Mutations in a minibinder directed at ribonuclease VapC

The target was ribonuclease VapC from the Terrabacteria group, with the sequence: MSIFIADETGRPLDAAALPDELAVSVITIGELRAGVLAAADVTTRDRRLRTLTAALELDPIPIDTPVAEHWAKLRVALRDRGLRMGVNDSWIAATALALDVPVLTQDDGFPTLDELRVLRA

The starting binder had the sequence: SLPITFLPKKGDEHYMMPVNLGADDEDVTEDEAYDLIPVAVRLLREAIRQNPNDPQAAFRTFLRMMKEYRAQ

Folding the sequences together gives this model.
């Protein structure tokens, strides 16, 4: 039996399309935790912590040895071509390379590299 | 803006979807971006349901749905 989740209007969502097909990057978890730690007051911290707790239920994708190996190759390739990529984007790209999956993106944050498949929306 | 990377699966293929919640020229506070996470999960699942064979179309639909949600 799939988990039955309703939207804001109370209508049931199609559980067949749910959570074992959606994950988040561990980088996302790090960003959320940083916001919890940086919160200026207890109310803000509590609110952000509740969101972080929910995100942790989405089975975060780790950075493991294969990801780190692809990250190293990526850094050398970028340097050799005179290209730059933000730190978080570089780990996202390394994860995509290790999993052999494309990155779907809105903008030009990911430079063109032979092995990295980037699809634009 | 709040960077989030989703990894949805379509058929036997996964894809990475890095998004910045609140980045669409909207005046979104960090707290508002955090509150968008459950909404983003729900809307992404619906966008995938609407576009089961086209990951780029699902992504475009998701982004449109997020913009429409924020405009309310």
């Amino acid at each position: 039996m799939s988990i039955f989740i309703a939207d804001e209007t109370g209508r049931p969502l199609d559980a067949a399309a749910l959570p074992d097909e959606l994950a988040v990057s561990v980088i996302t978890i790090g960003e959320l935790r940083a916001g919890v730690l940086a919160a200026a007051d207890v109310t803000t911290r509590d609110r952000r912590l509740r969101t972080l707790t929910a995100a942790l239920e989405l089975d975060p994708i780790p950075i493991d040895t294969p990801v780190a190996e692809h990250w190293a190759k990526l850094r050398v390739a970028l340097r050799d071509r005179g290209l730059r990529m933000g730190v978080n984007d570089s780990w996202i790209a390394a994860t995509a390379l290790a999993l052999d999956v494309p990155v779907l993106t809105q903008d030009d944050g990911f430079p063109t590299l032979d092995e990295l498949r980037v699809l634009r929306a | 803006s709040l960077p989030i990377t989703f990894l949805p699966k379509k058929g036997d293929e996964h894809y990475m979807m890095p998004v910045n919640l609140g980045a669409d020229d909207e005046d979104v506070t960090e707290d508002e971006a955090y509150d968008l996470i459950p909404v983003a999960v729900r809307l992404l699942r619906e966008a995938i349901r609407q576009n089961p064979n086209d990951p780029q179309a699902a992504f475009r639909t998701f982004l449109r749905m997020m913009k429409e949600y924020r405009a309310q």

All structures and effects described here were predicted by a structural model and remain unverified by experiment.

The first round put methionine in place of Asp31 and lysine in place of Ile37 in the binder's first helix, and the target was predicted to be bound far worse. Asp31 had formed a salt bridge with target Arg48, and Ile37 had rested against target Leu32 and Thr51. The variant could not be placed reliably, so either the lost charge pair or a newly buried charge may have been responsible.

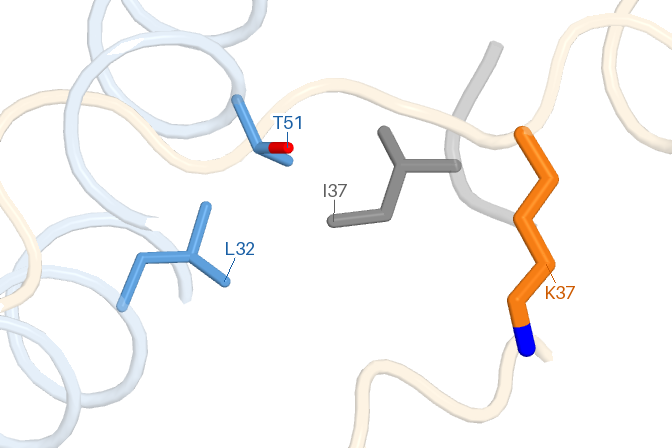
Lysine (orange) in place of Ile37 (gray), overlaid on the earlier pose, with target Leu32 and Thr51 (blue). The close-ups each come from a single predicted structure, whose polar contacts are dashed; a bond that most other predictions lack is treated as absent in the text.

With histidine in place of Ile4, the binder's modelled grip loosened. This first-strand isoleucine had lain against target Thr28. No dependable arrangement emerged for the variant, although a polar ring plausibly suited the strand less than a branched hydrocarbon.

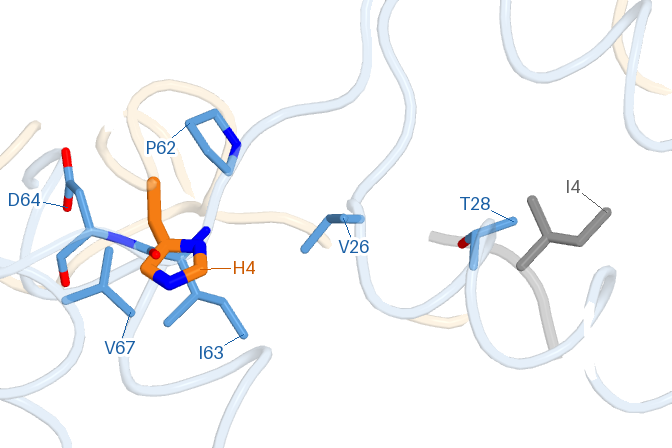
Histidine in place of Ile4, overlaid on the earlier pose, near target Val26 and Thr28.

Phenylalanine in place of Ile37 brought a large predicted gain in complex formation. The ring gave up target Leu32, kept Thr51 and reached Val24, Ala54, Ala55 and Leu58, apparently filling a hydrophobic hollow that isoleucine could not span. This variant replaced the starting binder as the parent sequence.

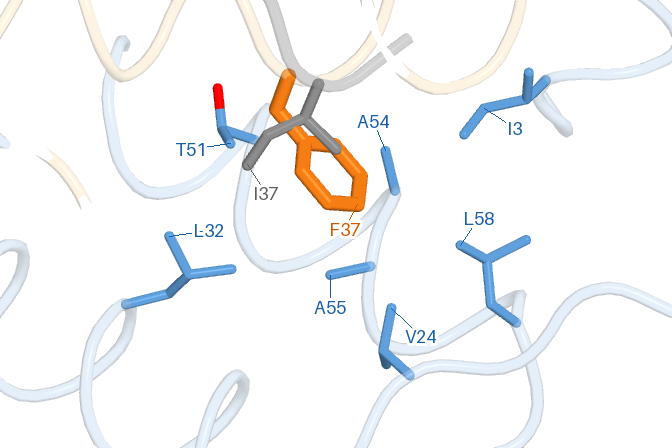
Phenylalanine in place of Ile37, among target Val24, Thr51, Ala54, Ala55 and Leu58.

With lysine in place of Arg45, in the first helix, the target was expected to be bound about as well as by the parent sequence. Arginine had only grazed target Pro19, Leu22 and Leu58, while lysine settled against Leu22 and preserved the charge. The mutation was not kept.

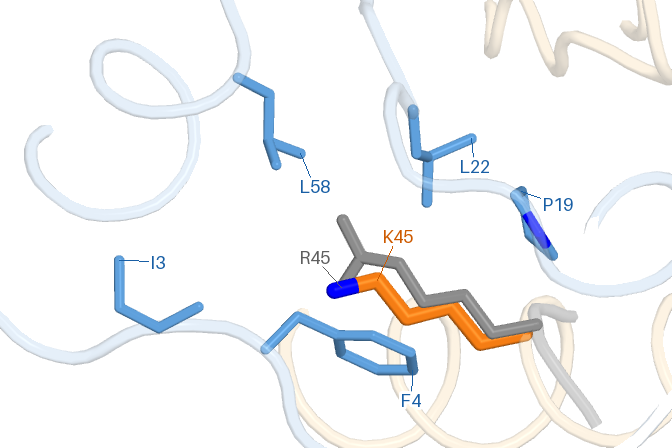
Lysine in place of Arg45, near target Pro19, Leu22 and Leu58.

Valine in place of Phe59, in the second helix, neither tightened nor loosened the computed grip and was set aside. Valine retained target Leu104 and Ala121 but fell short of Thr105 and Gln106, suggesting that the ring's extra reach contributed little.

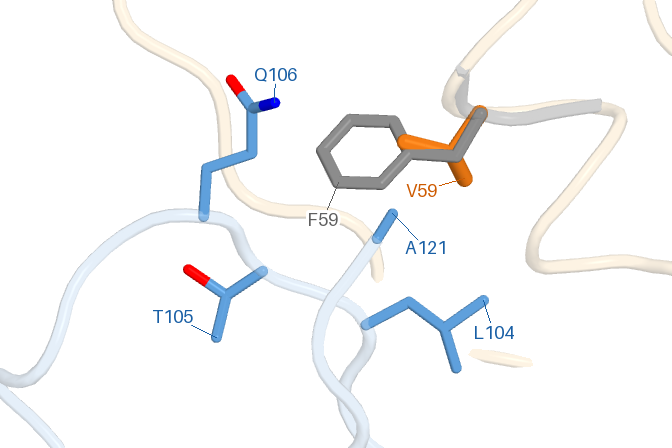
Valine in place of Phe59, with target Leu104, Thr105, Gln106 and Ala121.

Lysine in place of Arg49, together with glutamate in place of Phe59, made no appreciable difference to predicted complex formation, and neither was retained. Position 49 had no lasting contact in either form. Glutamate lay against target Leu104 and Ala121 and hydrogen-bonded to Gln106, so this site seemed exposed enough to accept a charge.

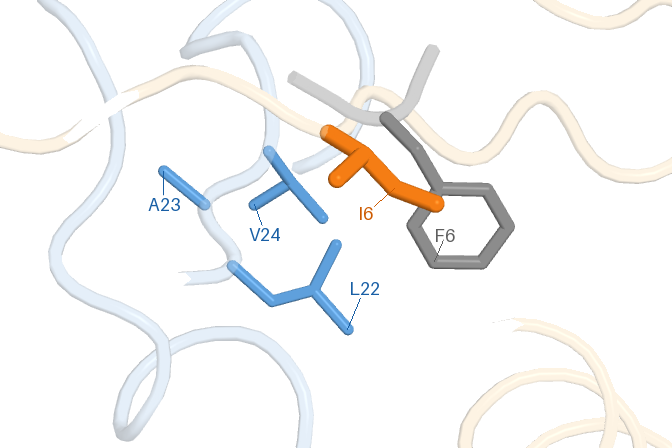
Isoleucine in place of Phe6, overlaid on the earlier pose, with target Leu22, Ala23 and Val24.



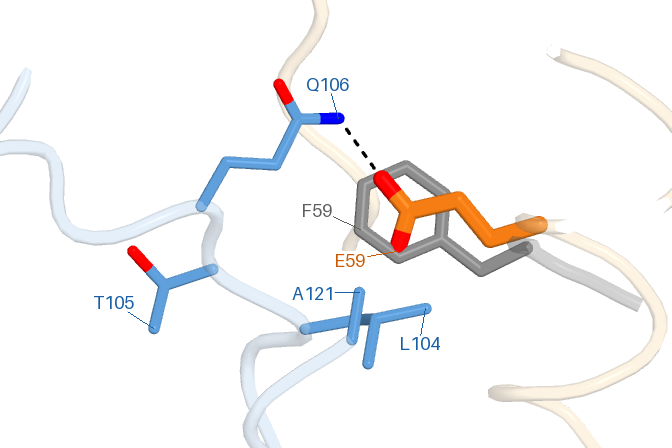
Glutamate in place of Phe59, with target Leu104, Gln106 and Ala121.

In the round immediately before that pair, isoleucine in place of Phe6 and histidine in place of Tyr15 had brought a large predicted loss. The original rings, one on each strand, had covered target Leu22 and Val24, and Pro102 and Leu104, respectively. Reduced nonpolar coverage was a possible cause, but the variant's position was uncertain and neither mutation was tested alone.

With tryptophan in place of Met16 and serine in place of Tyr34, the modelled grip loosened greatly. Tryptophan, on the second strand, touched more of the target pocket around Ile92, Thr95 and Ala96, but the binder shifted. Serine scarcely reached target Leu32, Arg48 and Thr51, which tyrosine had covered. Crowding, loss of the tyrosine ring, or both could have been responsible.

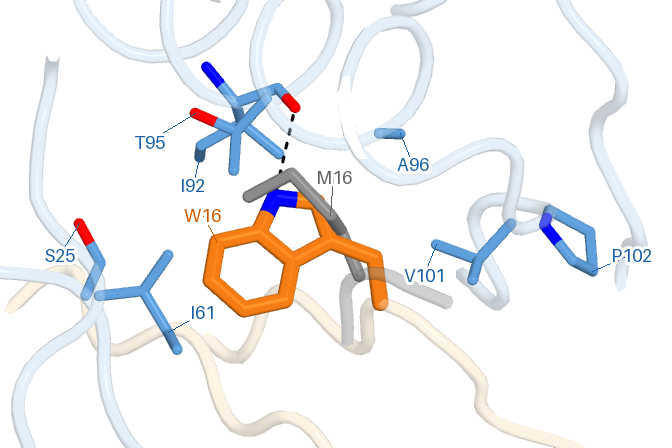
Tryptophan in place of Met16, among target Ile61, Ile92, Thr95 and Ala96.

Arginine in place of Lys9 and methionine in place of Phe59 produced a predicted gain in complex formation, and both entered the parent sequence. Arginine kept the backbone hydrogen bond to target Glu21 and added a salt bridge to it, while binder Lys10 paired with target Asp20. Methionine held target Leu104, Thr105 and Ala121. Better pairing with the acidic loop was a plausible reason, though neither mutation was isolated.

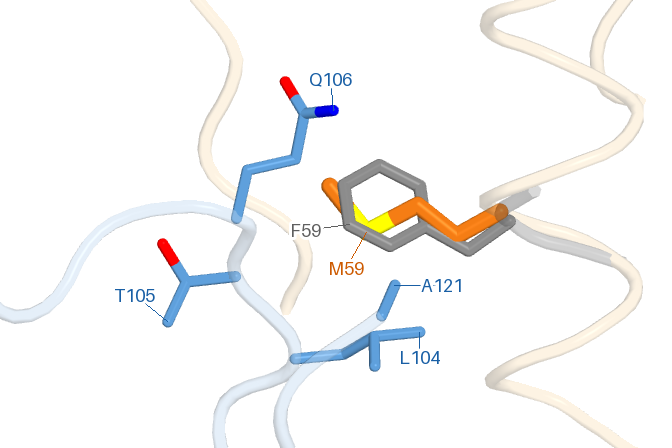
Methionine in place of Phe59, with target Leu104, Thr105 and Ala121.

With aspartate in place of Tyr34, the target was predicted to be bound far worse than by the parent sequence. Tyrosine had hydrogen-bonded to the backbone of target Glu31 and Leu32 and pressed against Leu32, Arg48 and Thr51. Aspartate engaged only Arg48, and its salt bridge apparently could not replace the ring and hydroxyl.

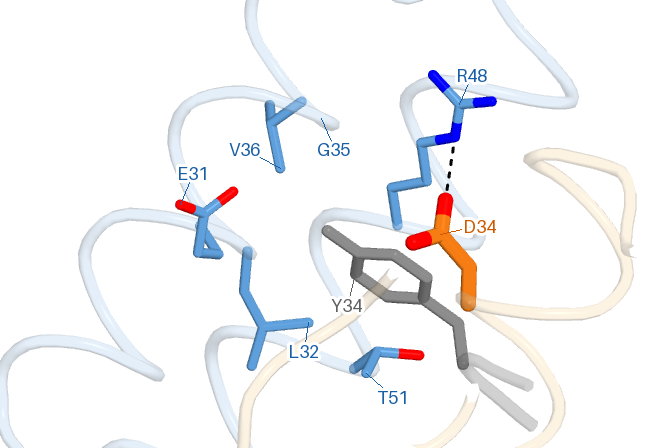
Aspartate in place of Tyr34, with target Glu31, Leu32, Arg48 and Thr51.

Histidine in place of Thr5, combined with leucine in place of Met17, loosened the computed grip sharply. Histidine preserved the backbone hydrogen bonds to target Ser25 and Thr28 and additionally touched Ile27, while leucine met target Leu104 more fully than methionine had. These contacts did not explain the loss.

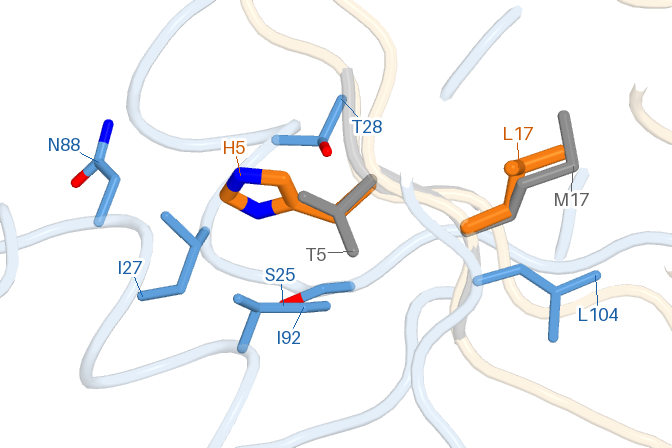
Histidine in place of Thr5 and leucine in place of Met17, with target Ser25, Ile27, Ile92 and Leu104.

The next round put tyrosine in place of Arg45 and tryptophan in place of Gln56, with a large predicted loss in complex formation. Tyrosine found target Leu18 and Pro19. Tryptophan kept the hydrogen bond to the backbone of target Arg120 but exchanged Leu104 and Leu119 for Ala121, which binder Met59 and Arg60 no longer touched. The bulky ring may have unseated the second helix, although the tyrosine could also have contributed.

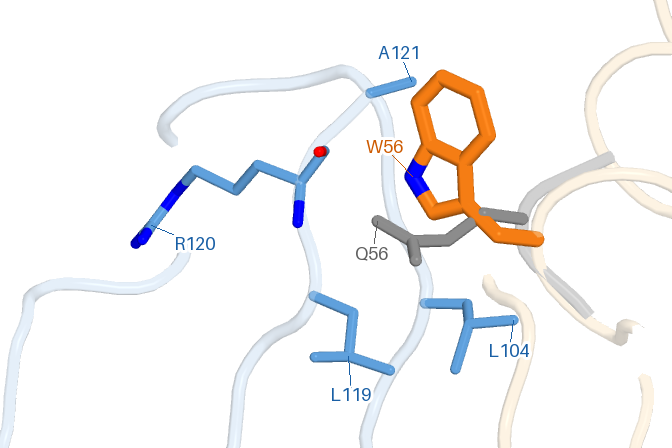
Tryptophan in place of Gln56, with target Leu104, Leu119, Arg120 and Ala121.

With alanine in place of Met16, the target was expected to be bound about as well as before, and the parent sequence stood. Alanine traded target Ile92, Thr95 and Ala96 for Val103 but kept the backbone hydrogen bonds to Pro102 and Leu104. Strand pairing therefore seemed to matter more here than filling the pocket.

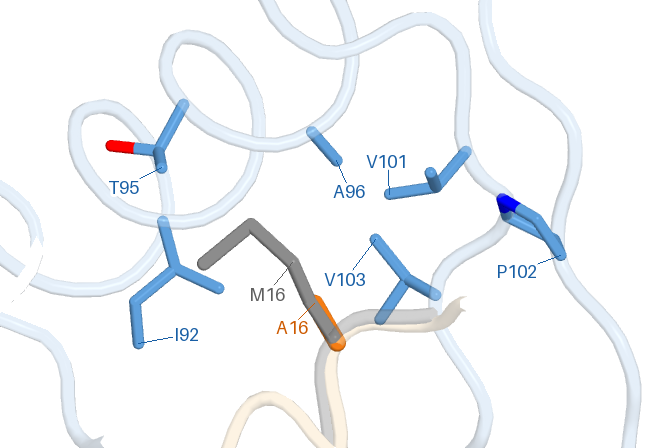
Alanine in place of Met16, with target Ile92, Thr95, Ala96 and Val103.

The modelled grip of a variant with leucine in place of Asp31 and histidine in place of Tyr34 was looser. Leucine forfeited the salt bridge to target Arg48. Histidine reproduced most of the tyrosine's contacts but missed the hydrogen bond to target Glu31. Either missing polar interaction might have accounted for the decline.

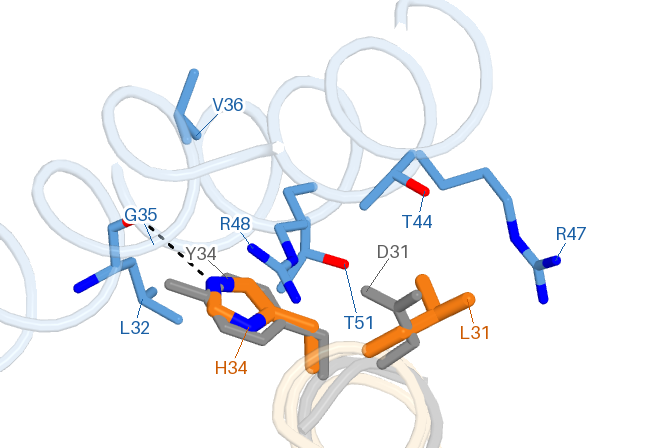
Histidine in place of Tyr34 and leucine in place of Asp31, with target Leu32, Arg47, Arg48 and Thr51.

Isoleucine in place of Lys9's strand neighbour Leu7, together with glutamate in place of Met16, caused a large loss in predicted complex formation. Leu7 had paired with target Ala23 and touched Ile61. The variant had no trustworthy placement, but a charge in methionine's largely nonpolar pocket was a likely burden, and altered branching at position 7 may have added to it.

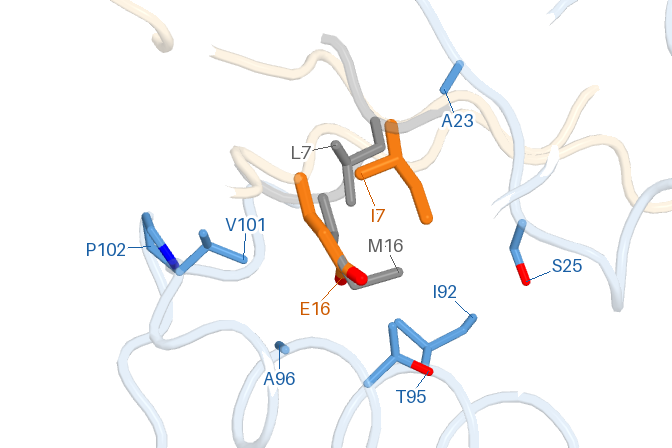
Glutamate in place of Met16 and isoleucine in place of Leu7, overlaid on the earlier pose, with target Ala23, Ile92 and Ala96.

With glutamate in place of Asp35, the target was predicted to be bound about equally well. Both acids formed a salt bridge with target Arg47, suggesting that side-chain length mattered little. The parent sequence kept aspartate.

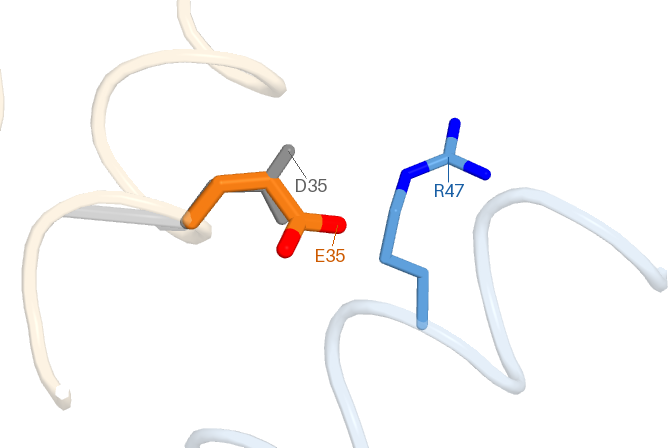
Glutamate in place of Asp35, beside target Arg47.

Isoleucine in place of Lys10 tightened the computed grip and was carried forward. The salt bridge to target Asp20 disappeared and isoleucine only brushed target Leu104, so the benefit was probably indirect. Binder Leu7 and His14 now met target Leu18, and binder Pro55 met target Leu104, while binder Val41 and Leu44 released target Leu22.

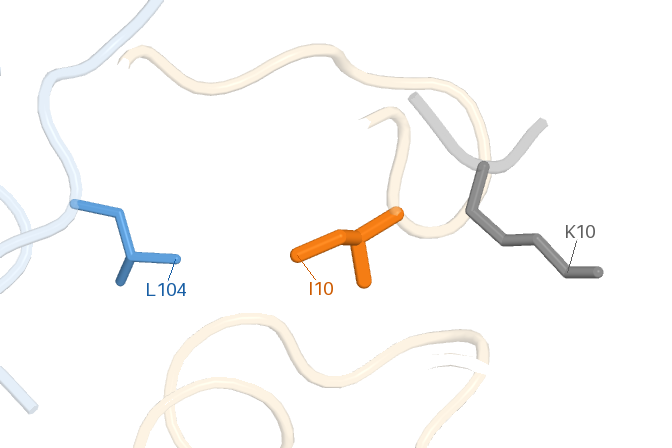
Isoleucine in place of Lys10, with the earlier binder overlaid on the new pose, near target Leu104.

Proline in place of Met16 and valine in place of Tyr34 led to a large predicted loss in complex formation. Proline, which lacks an amide hydrogen, lost the backbone bond to target Pro102. Valine lost the hydrogen bonds to target Glu31 and Leu32 and the packing against Leu32 and Arg48. Both mutations plausibly contributed.

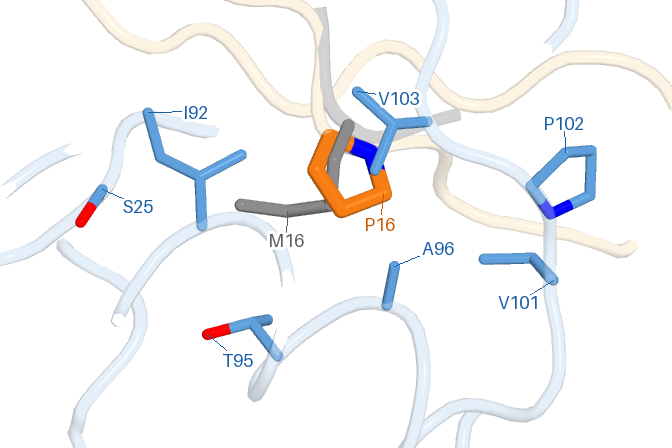
Proline in place of Met16, with target Thr95, Ala96 and Pro102.

With tryptophan in place of His14, on the second strand, the target was expected to be bound about as well as by the parent sequence. Histidine had touched target Leu18 and hydrogen-bonded to the backbone of Pro19, whereas tryptophan leaned on Glu21. The exchange appeared even and was not adopted.

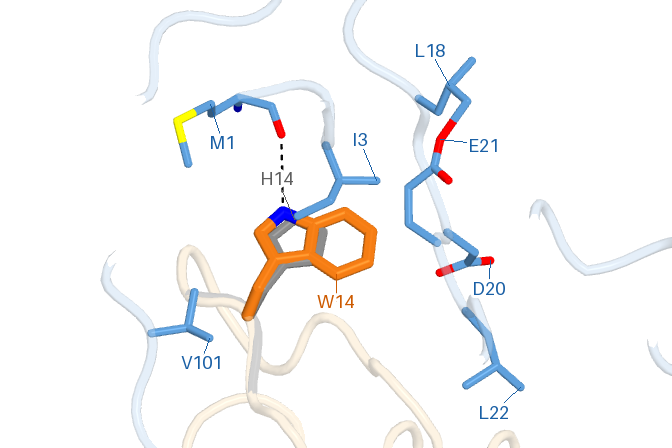
Tryptophan in place of His14, near target Leu18 and Glu21.

The best design overall carried Arg9, Ile10, Phe37 and Met59 and was predicted to bind far better than the starting binder. Its sequence was: SLPITFLPRIGDEHYMMPVNLGADDEDVTEDEAYDLFPVAVRLLREAIRQNPNDPQAAMRTFLRMMKEYRAQ

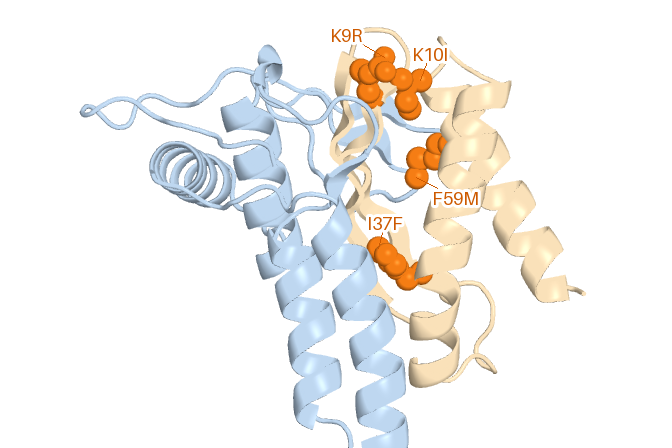
The final complex, with the target pale blue, the binder pale orange and side chains that differ from the start as orange spheres.

Taken together, the predictions favored a binder whose strands paired with the target's backbone, through binder positions 5, 7 and 9 against target Ser25, Ala23 and Glu21, and position 16 against target Pro102 and Leu104. In the binder's first helix they favored phenylalanine at 37 for the hydrophobic hollow, tyrosine at 34 for both packing and hydrogen bonding, and acidic residues facing target Arg47 and Arg48. Isoleucine was preferred at binder positions 4 and 10, as was Arg9 in combination with Met59, although position 59 tolerated varied chemistry and position 16 accepted methionine or alanine.

The predictions argued directly against histidine at binder position 4 and aspartate at 34. On the weaker evidence of paired mutations, they also discouraged a charge at 16 or 37, proline or tryptophan at 16, histidine at 5, tryptophan at 56, and replacement of Phe6, Tyr15 or Asp31.